# Fitting an antibody to a carrier domain

The target was a carrier domain-containing protein from Actinomycetes, possibly one domain of a longer chain. The binding site spanned helices and loops, with hydrophobic side chains lying among many acidic ones.

Target sequence: MTMNGSQQVGTDVTATMIAALAQLLNRDAATIDANSRLFEDLGIDSTGVLELLMQLEAELDVEFDAETLEPNDFETVGALAAYVAKEAAA

Starting antibody Fv: VH: QVQLQESGPGLVKPSETLSLTCTVSGGSISRYELTWIRQPPGKGLEWIGYILLGGFTLYNPSLKSRVTISVDTSKSQFSLKLSSVTAADTAVYYCATVIHERGGGGHPKIVWGHGTTVTVSS VL: DIQMTQSPSSVSASVGDRVTITCRASQGNSNSSAWYQQKPGKAPKLLIYAADILQSGVPSRFSGSGSGTDFTLTISSLQPEDFATYYCQQKSSTGTTFGQGTKVEIK

Predicted complex (target, then binder):
Amino acid sequence: MTMNGSQQVGTDVTATMIAALAQLLNRDAATIDANSRLFEDLGIDSTGVLELLMQLEAELDVEFDAETLEPNDFETVGALAAYVAKEAAA
Amino acid sequence: QVQLQESGPGLVKPSETLSLTCTVSGGSISRYELTWIRQPPGKGLEWIGYILLGGFTLYNPSLKSRVTISVDTSKSQFSLKLSSVTAADTAVYYCATVIHERGGGGHPKIVWGHGTTVTVSS
Amino acid sequence: DIQMTQSPSSVSASVGDRVTITCRASQGNSNSSAWYQQKPGKAPKLLIYAADILQSGVPSRFSGSGSGTDFTLTISSLQPEDFATYYCQQKSSTGTTFGQGTKVEIK
């Protein structure tokens, strides 16, 4: 039974997202944190964003409602993780 | 199967705004990368820009000041507006989409529209 | 913006010839690269994506290879229907760029 407090869910999603990004971008997970900017710092492209979200949907067994995403959700790892955690809790 | 069809005026006057719509059938537009590409007569392909999940847009720097791409998920459409056109904007305009299906192994499916010719002339 | 060098700009070749086209991109990675074929009056057709993955329905005489941002399209034995213009494409965090094209013509 997984603890699903708002803070614990957000922390678990951030760690999962960092691991997924490290794999997708072939870089050391230690170089990625919540303040990392997805495009400017990590250099992700649109293919990588779509693959990341699909991987998270599979790992968390959820479907994200793309209509609730906003441009600011893509600014940093932390912003996107917060969005994902909110969608997973629903 | 996902299919794309461009629509809009074929003739646009200089200094006006070129406005095109792409209608997507056979799939869910909200989860795709939605792209506009153009090809001037006798020349190569030029990427205009895309709109991605949640309204994230990225534009060709040479066009960025004049271009807007938007989506209407309720109509399953996305659009291109290019302002202040000149004869240099005469081209075939294509819409295209990159689809990443859930559980599909992460490999994209790319679908192009048929293209629509836009001529900028007085 | 992605700087792209596609070469050659044209190839004059005979049926049965081996044709090789190259692209060099200033940034991006092989997961976000592609090769397209375009015939006059038609939309481009995807041949190869992710440097070396053949799109479904594309003949096996087409192949791709790539290392980092350098990638190559090869036609092992040119057929009459292969006379067309070929474009590479690369994505990155700053956008998408097509190569300028390579016209493959009958000799």

Residues were numbered sequentially along each chain, not by an antibody convention. Every structure and binding effect here was predicted by computation, not measured in a laboratory. Each trial made two replacements in the working design, the best so far, and was compared with it.

## Heavy-chain R31N and F56K

We began with heavy-chain R31N and F56K. R31 had formed a salt bridge with target E57, while F56 lay against target F39 and F74.

Predicted binding was much weaker, and the antibody could not be placed reliably. Losing a charge pair and putting lysine beside aromatic rings were both plausible causes. The starting design stayed.

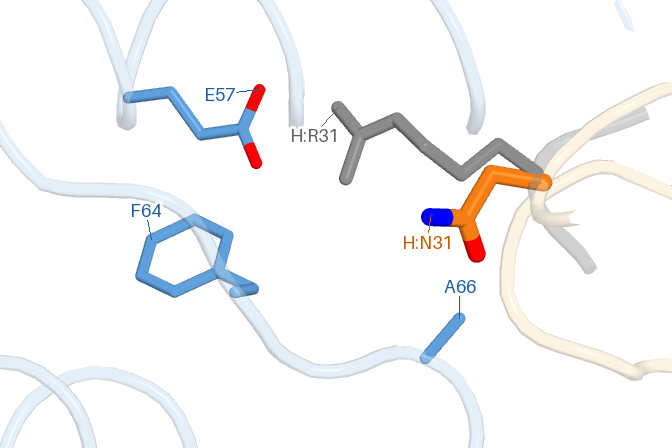
Heavy-chain R31N near target E57, F64 and A66, with the old side chain gray, the new one orange and the target blue. These views use one predicted model apiece and draw its polar contacts as dashes; some don't hold up in repeat predictions, and the text doesn't count them.

## Heavy-chain L53Y and light-chain S93I

Next came heavy-chain L53Y, at a leucine touching target L53 and L69, and light-chain S93I, at a serine resting on target F39 and G43.

The modelled interaction got weaker, so neither was kept. The antibody shifted, with Y53 meeting target L50 and I93 reaching L38, D45, V49 and F74. Other contacts came and went, and heavy-chain T73 lost its hydrogen bond to target E67. The larger side chains may have forced a poorer overall fit.

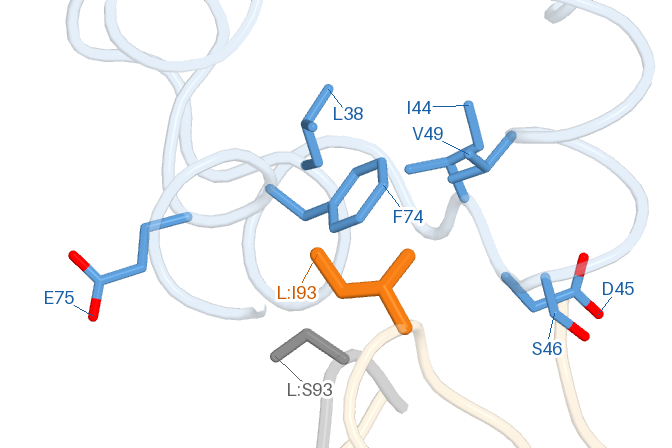
Light-chain S93I among target L38, D45, V49 and F74.

## Heavy-chain S30Y and L52W

This trial combined heavy-chain S30Y and L52W. The serine had only grazed target A66, and the leucine had contacted target S46 and L50.

Predicted binding was essentially unchanged, and the working design stood. Y30 settled against A66, and W52 added target V49 and F74 to the leucine's partners. However, heavy-chain F56 left target F39, and hydrogen bonds to target D45 and E67 gave way as others formed. Gains and losses probably cancelled.

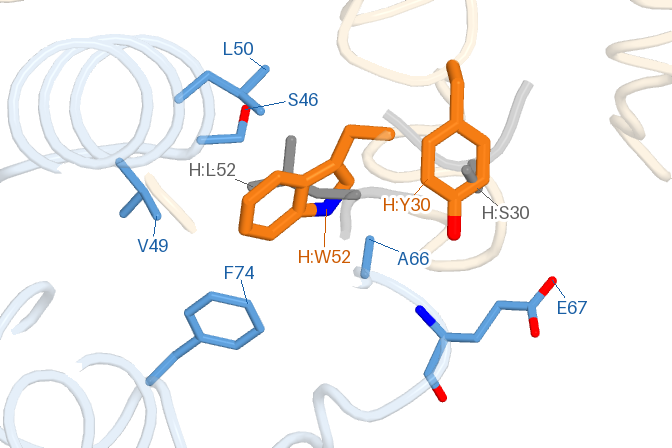
Heavy-chain L52W and S30Y with target S46, V49, L50, A66 and F74.

## Heavy-chain E33G and light-chain S93D

Heavy-chain E33G removed a side chain hydrogen-bonded to target S46. Light-chain S93D replaced the serine beside target F39 and G43.

The variant underperformed badly in silico, with no dependable binding position, and was dropped. Glycine could not supply the side-chain bond, and the new aspartate may have been repelled by target D45.

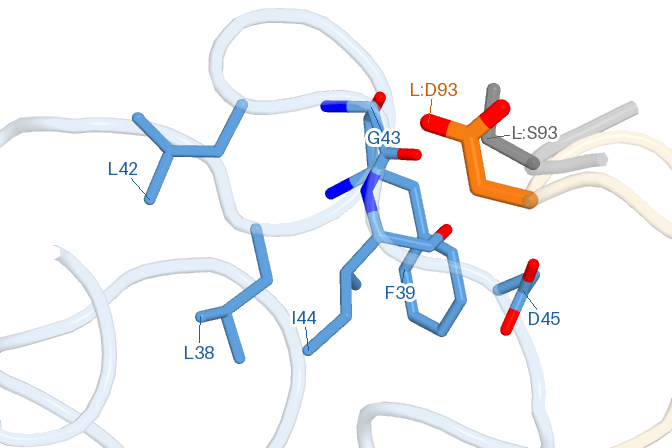
Light-chain S93D near target F39, G43 and D45.

## Heavy-chain L53N and light-chain S32T

Heavy-chain L53N returned to the leucine facing target L53 and L69. With it came light-chain S32T, at a serine hydrogen-bonded to target D45.

Predicted binding was weaker, and both were discarded. N53 touched A66 in place of the two target leucines, while T32 merely brushed D45. A short polar amide was probably a poor match for that hydrophobic patch, though the missing hydrogen bond could also have mattered.

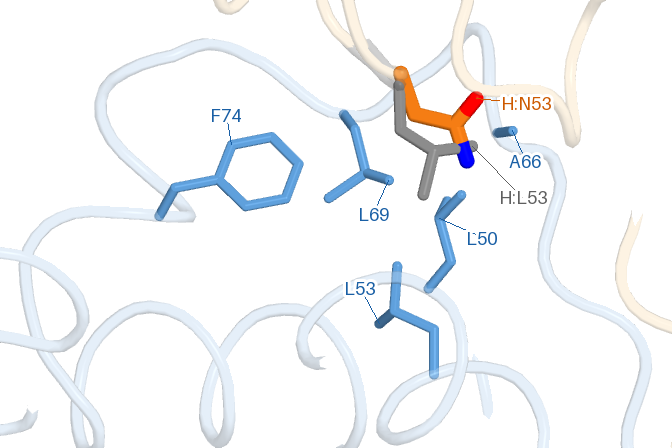
Heavy-chain L53N with target L53, A66 and L69.

## Heavy-chain S30P and R102T

Here the replacements were heavy-chain S30P, at the fringe near target A66, and R102T. The arginine had lain along target E57, hydrogen-bonded to the backbones of E57 and V62, and formed a salt bridge with E63.

The modelled interaction got much weaker, and the pair was set aside. No trustworthy complex emerged. Threonine lacked arginine's reach and charge, and proline might also have strained its loop.

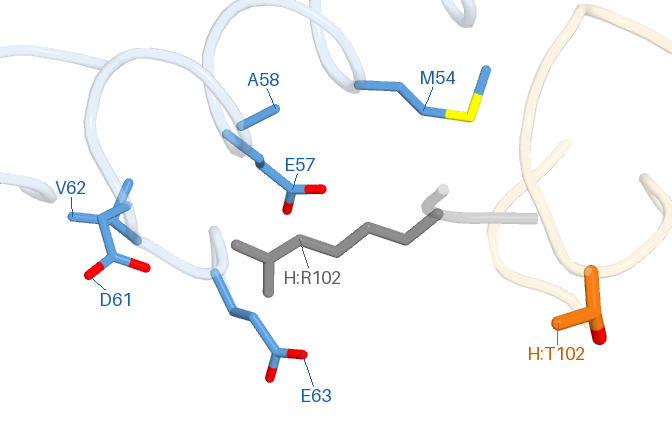
Heavy-chain R102T near target E57, V62 and E63.

## Heavy-chain R102T and light-chain S92I

Heavy-chain R102T, removing the same links to target E57, V62 and E63, was now paired with light-chain S92I, at a serine just within reach of target D45.

This variant underperformed in silico and was not kept. T102 made no lasting contact, I92 still only skimmed D45, and the antibody moved, losing the bond from light-chain S32 to D45. Two setbacks sharing R102T suggested that the arginine mattered, although neither isolated it.

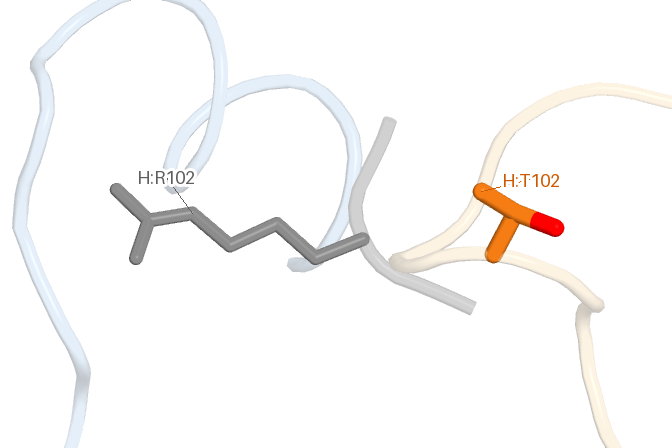
Heavy-chain R102T, with no target residue close enough to draw.

## Heavy-chain Y50W and L53M

We then came to heavy-chain Y50W and L53M. The tyrosine had rested on target S46, and the leucine on target L53 and L69.

The modelled interaction got stronger, and both entered the working design. W50 kept S46 and extended to target F39. M53 kept both target leucines and added F64 and A66. A flexible, nonpolar methionine may have followed this surface better than rigid tyrosine or polar asparagine, but the broader tryptophan could equally have supplied the gain.

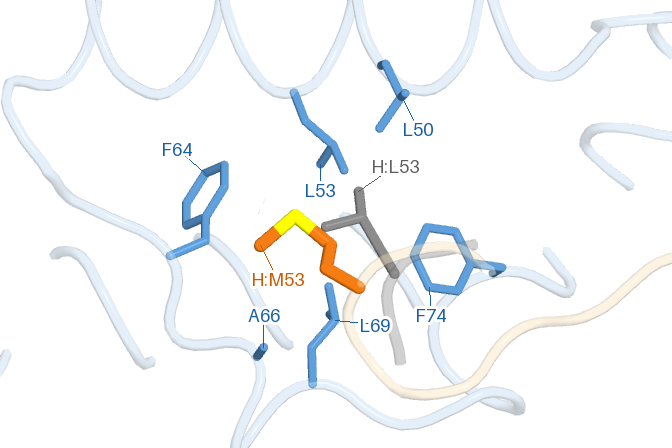
Heavy-chain L53M among target L53, F64, A66 and L69.

## Heavy-chain H107Q and light-chain K91N

Heavy-chain H107Q altered a residue with no persistent target contact. Light-chain K91N replaced a lysine that lay against target D45 and hydrogen-bonded to S46 and T47.

Predicted binding was weaker, leaving the working design as it was. Q107 stayed clear of the target, and N91 touched D45 without either hydrogen bond. The lost bonds offered one explanation, and an indirect effect of Q107 on its loop offered another.

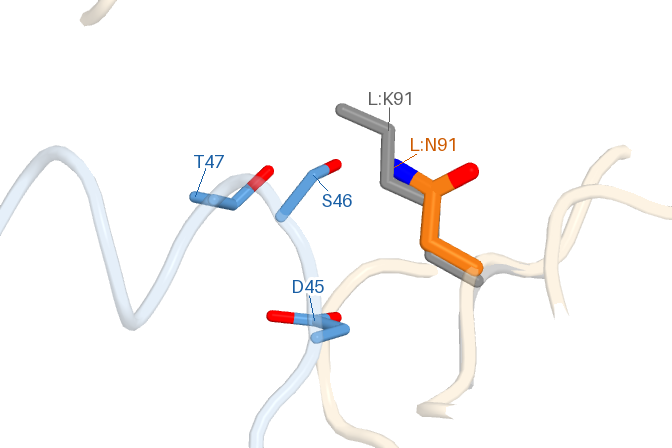
Light-chain K91N with target D45, S46 and T47.

## Heavy-chain E33V and light-chain S93G

Heavy-chain E33V replaced the glutamate bonded to target S46, and light-chain S93G trimmed the serine against target F39 and G43.

The variant performed about equally in silico and was not adopted. V33 nestled against S46 and L50, while G93 formed a backbone-to-backbone hydrogen bond with G43. Elsewhere, heavy-chain L52 and P108 gained contacts, but heavy-chain M53 left target L53 and light-chain K91 lost its bond to S46. New packing and backbone bonding apparently offset the losses.

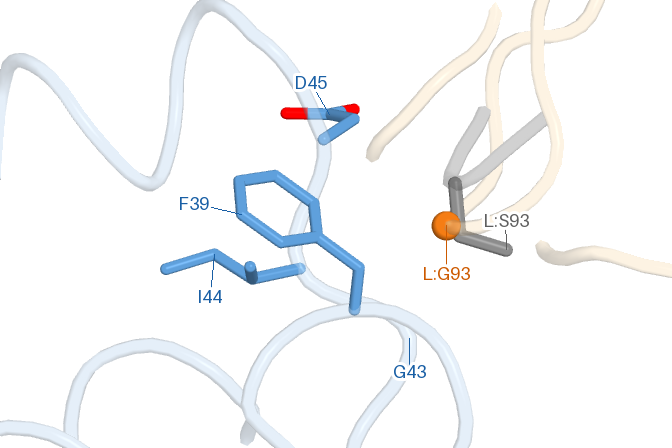
Light-chain S93G beside target F39 and G43.

## Heavy-chain E33D and light-chain N31D

Heavy-chain E33D shortened the side chain bonded to target S46. Light-chain N31D added a charge at a position with no regular target partner.

Predicted binding was far weaker, with no credible arrangement of the complex, and neither went forward. Aspartate may have fallen short of S46, and extra negative charge may have been unwelcome near this acidic target.

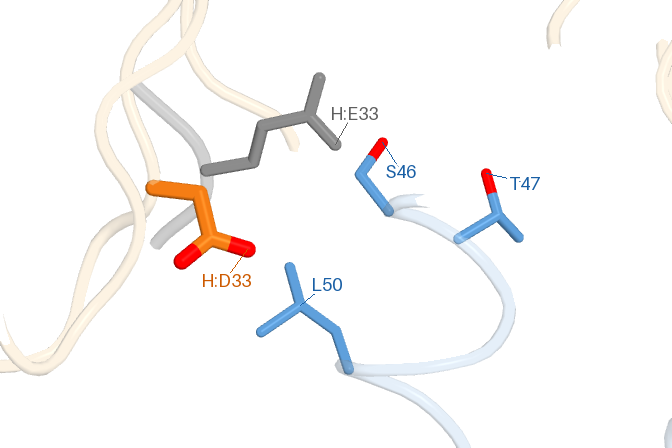
Heavy-chain E33D near target S46, T47 and L50.

## Heavy-chain G54T and light-chain S93R

Heavy-chain G54T added a side chain where glycine had skimmed target A66, L69, E70 and P71. Light-chain S93R revisited the serine by target F39 and G43.

The pair underperformed severely in silico and was rejected. Without a reliable pose, the cause remained uncertain. Either replacement could have crowded the interface, and threonine might have disturbed a turn that needed glycine's flexibility.

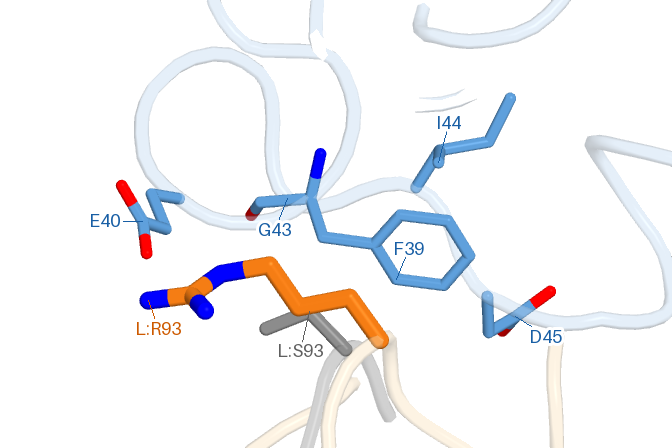
Light-chain S93R near target F39, E40, G43 and D45.

## Heavy-chain F56L and light-chain K91N

Heavy-chain F56L replaced the ring touching target F39, P71 and F74. It came with light-chain K91N, again at the lysine contacting target D45, S46 and T47.

Predicted binding was stronger, and both were carried forward. L56 retained all of the ring's partners, while N91 again touched only D45. The lysine's hydrogen bonds were therefore dispensable in this combination. Since K91N had fared worse alongside H107Q, leucine may have fitted the patch better, though the contacts did not show why.

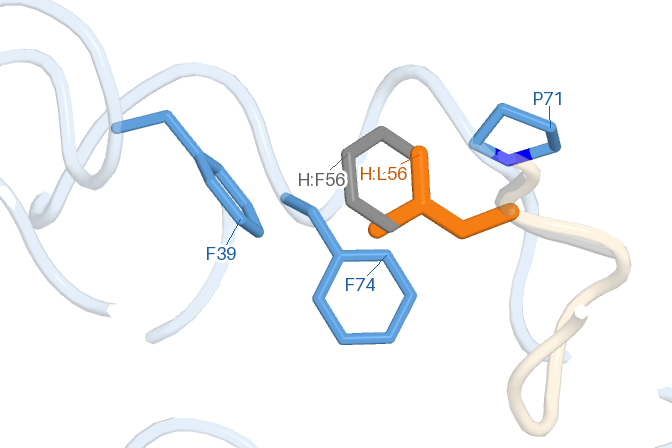
Heavy-chain F56L against target F39, P71 and F74.

## Heavy-chain G104S and light-chain S30P

Heavy-chain G104S and light-chain S30P both changed loop residues that had no sustained contact with the target.

The variant outperformed the working design in silico and took its place. Neither new residue engaged the target, so contacts did not explain the gain. Both replacements restricted backbone freedom, which might have steadied the loops.

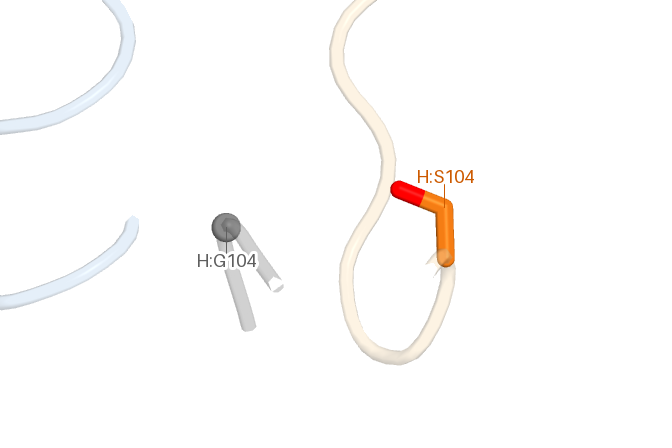
Heavy-chain G104S, with no target residue near enough to show.

## Heavy-chain E33Q and light-chain S92H

Heavy-chain E33Q neutralized the glutamate that touched and hydrogen-bonded to target S46. Light-chain S92H replaced the serine grazing target D45.

The modelled interaction got far weaker, and neither was retained. Q33 kept the hydrogen bond and H92 scarcely met D45, but heavy-chain R102 lost a salt bridge it had by then formed with target E57. That distant loss may have contributed, though the local contacts explained little of so large a drop.

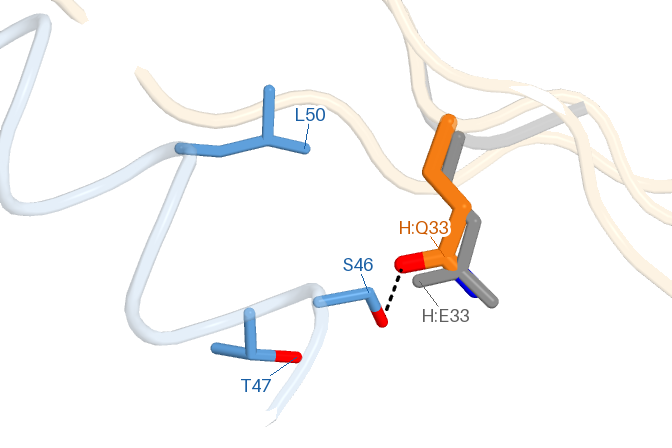
Heavy-chain E33Q with target S46, T47 and L50.

## What the target wanted from a binder

The best design carried heavy-chain Y50W, L53M, F56L and G104S, with light-chain S30P and K91N. Its predicted binding was far stronger than at the start, and its interface was modelled with confidence.

Final sequence: VH: QVQLQESGPGLVKPSETLSLTCTVSGGSISRYELTWIRQPPGKGLEWIGWILMGGLTLYNPSLKSRVTISVDTSKSQFSLKLSSVTAADTAVYYCATVIHERGSGGHPKIVWGHGTTVTVSS VL: DIQMTQSPSSVSASVGDRVTITCRASQGNPNSSAWYQQKPGKAPKLLIYAADILQSGVPSRFSGSGSGTDFTLTISSLQPEDFATYYCQQNSSTGTTFGQGTKVEIK

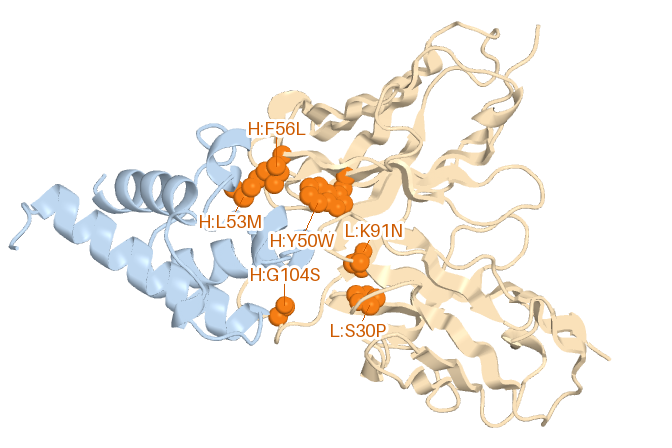
The final complex, with the target pale blue, the antibody pale orange and side chains differing from the start as orange spheres.

The predictions favored a hydrophobic center built from the heavy chain. W50 and L56 covered target F39, with L56 also meeting F74. L52 lay on target S46, V49 and L50, and flexible M53 on F64, D65, A66 and L69. Alongside them, heavy-chain H100 contacted target T47, L50 and M54.

At the edge, they favored long, positive side chains. Heavy-chain R31 and R102 both paired with target E57 and bonded to the target backbone, at F64 and V62 respectively. Facing target S46, heavy-chain position 33 suited glutamate, or valine in one combination. Light-chain position 93 suited a small, neutral serine or glycine beside target G43.

Because replacements came in pairs, the cautions remained inferences. The predictions disfavored removing either arginine, putting polar or charged residues on the hydrophobic patches, adding aspartates to the light-chain loops, and enlarging heavy-chain G54 or light-chain S93. Extra contacts alone did not guarantee stronger predicted binding.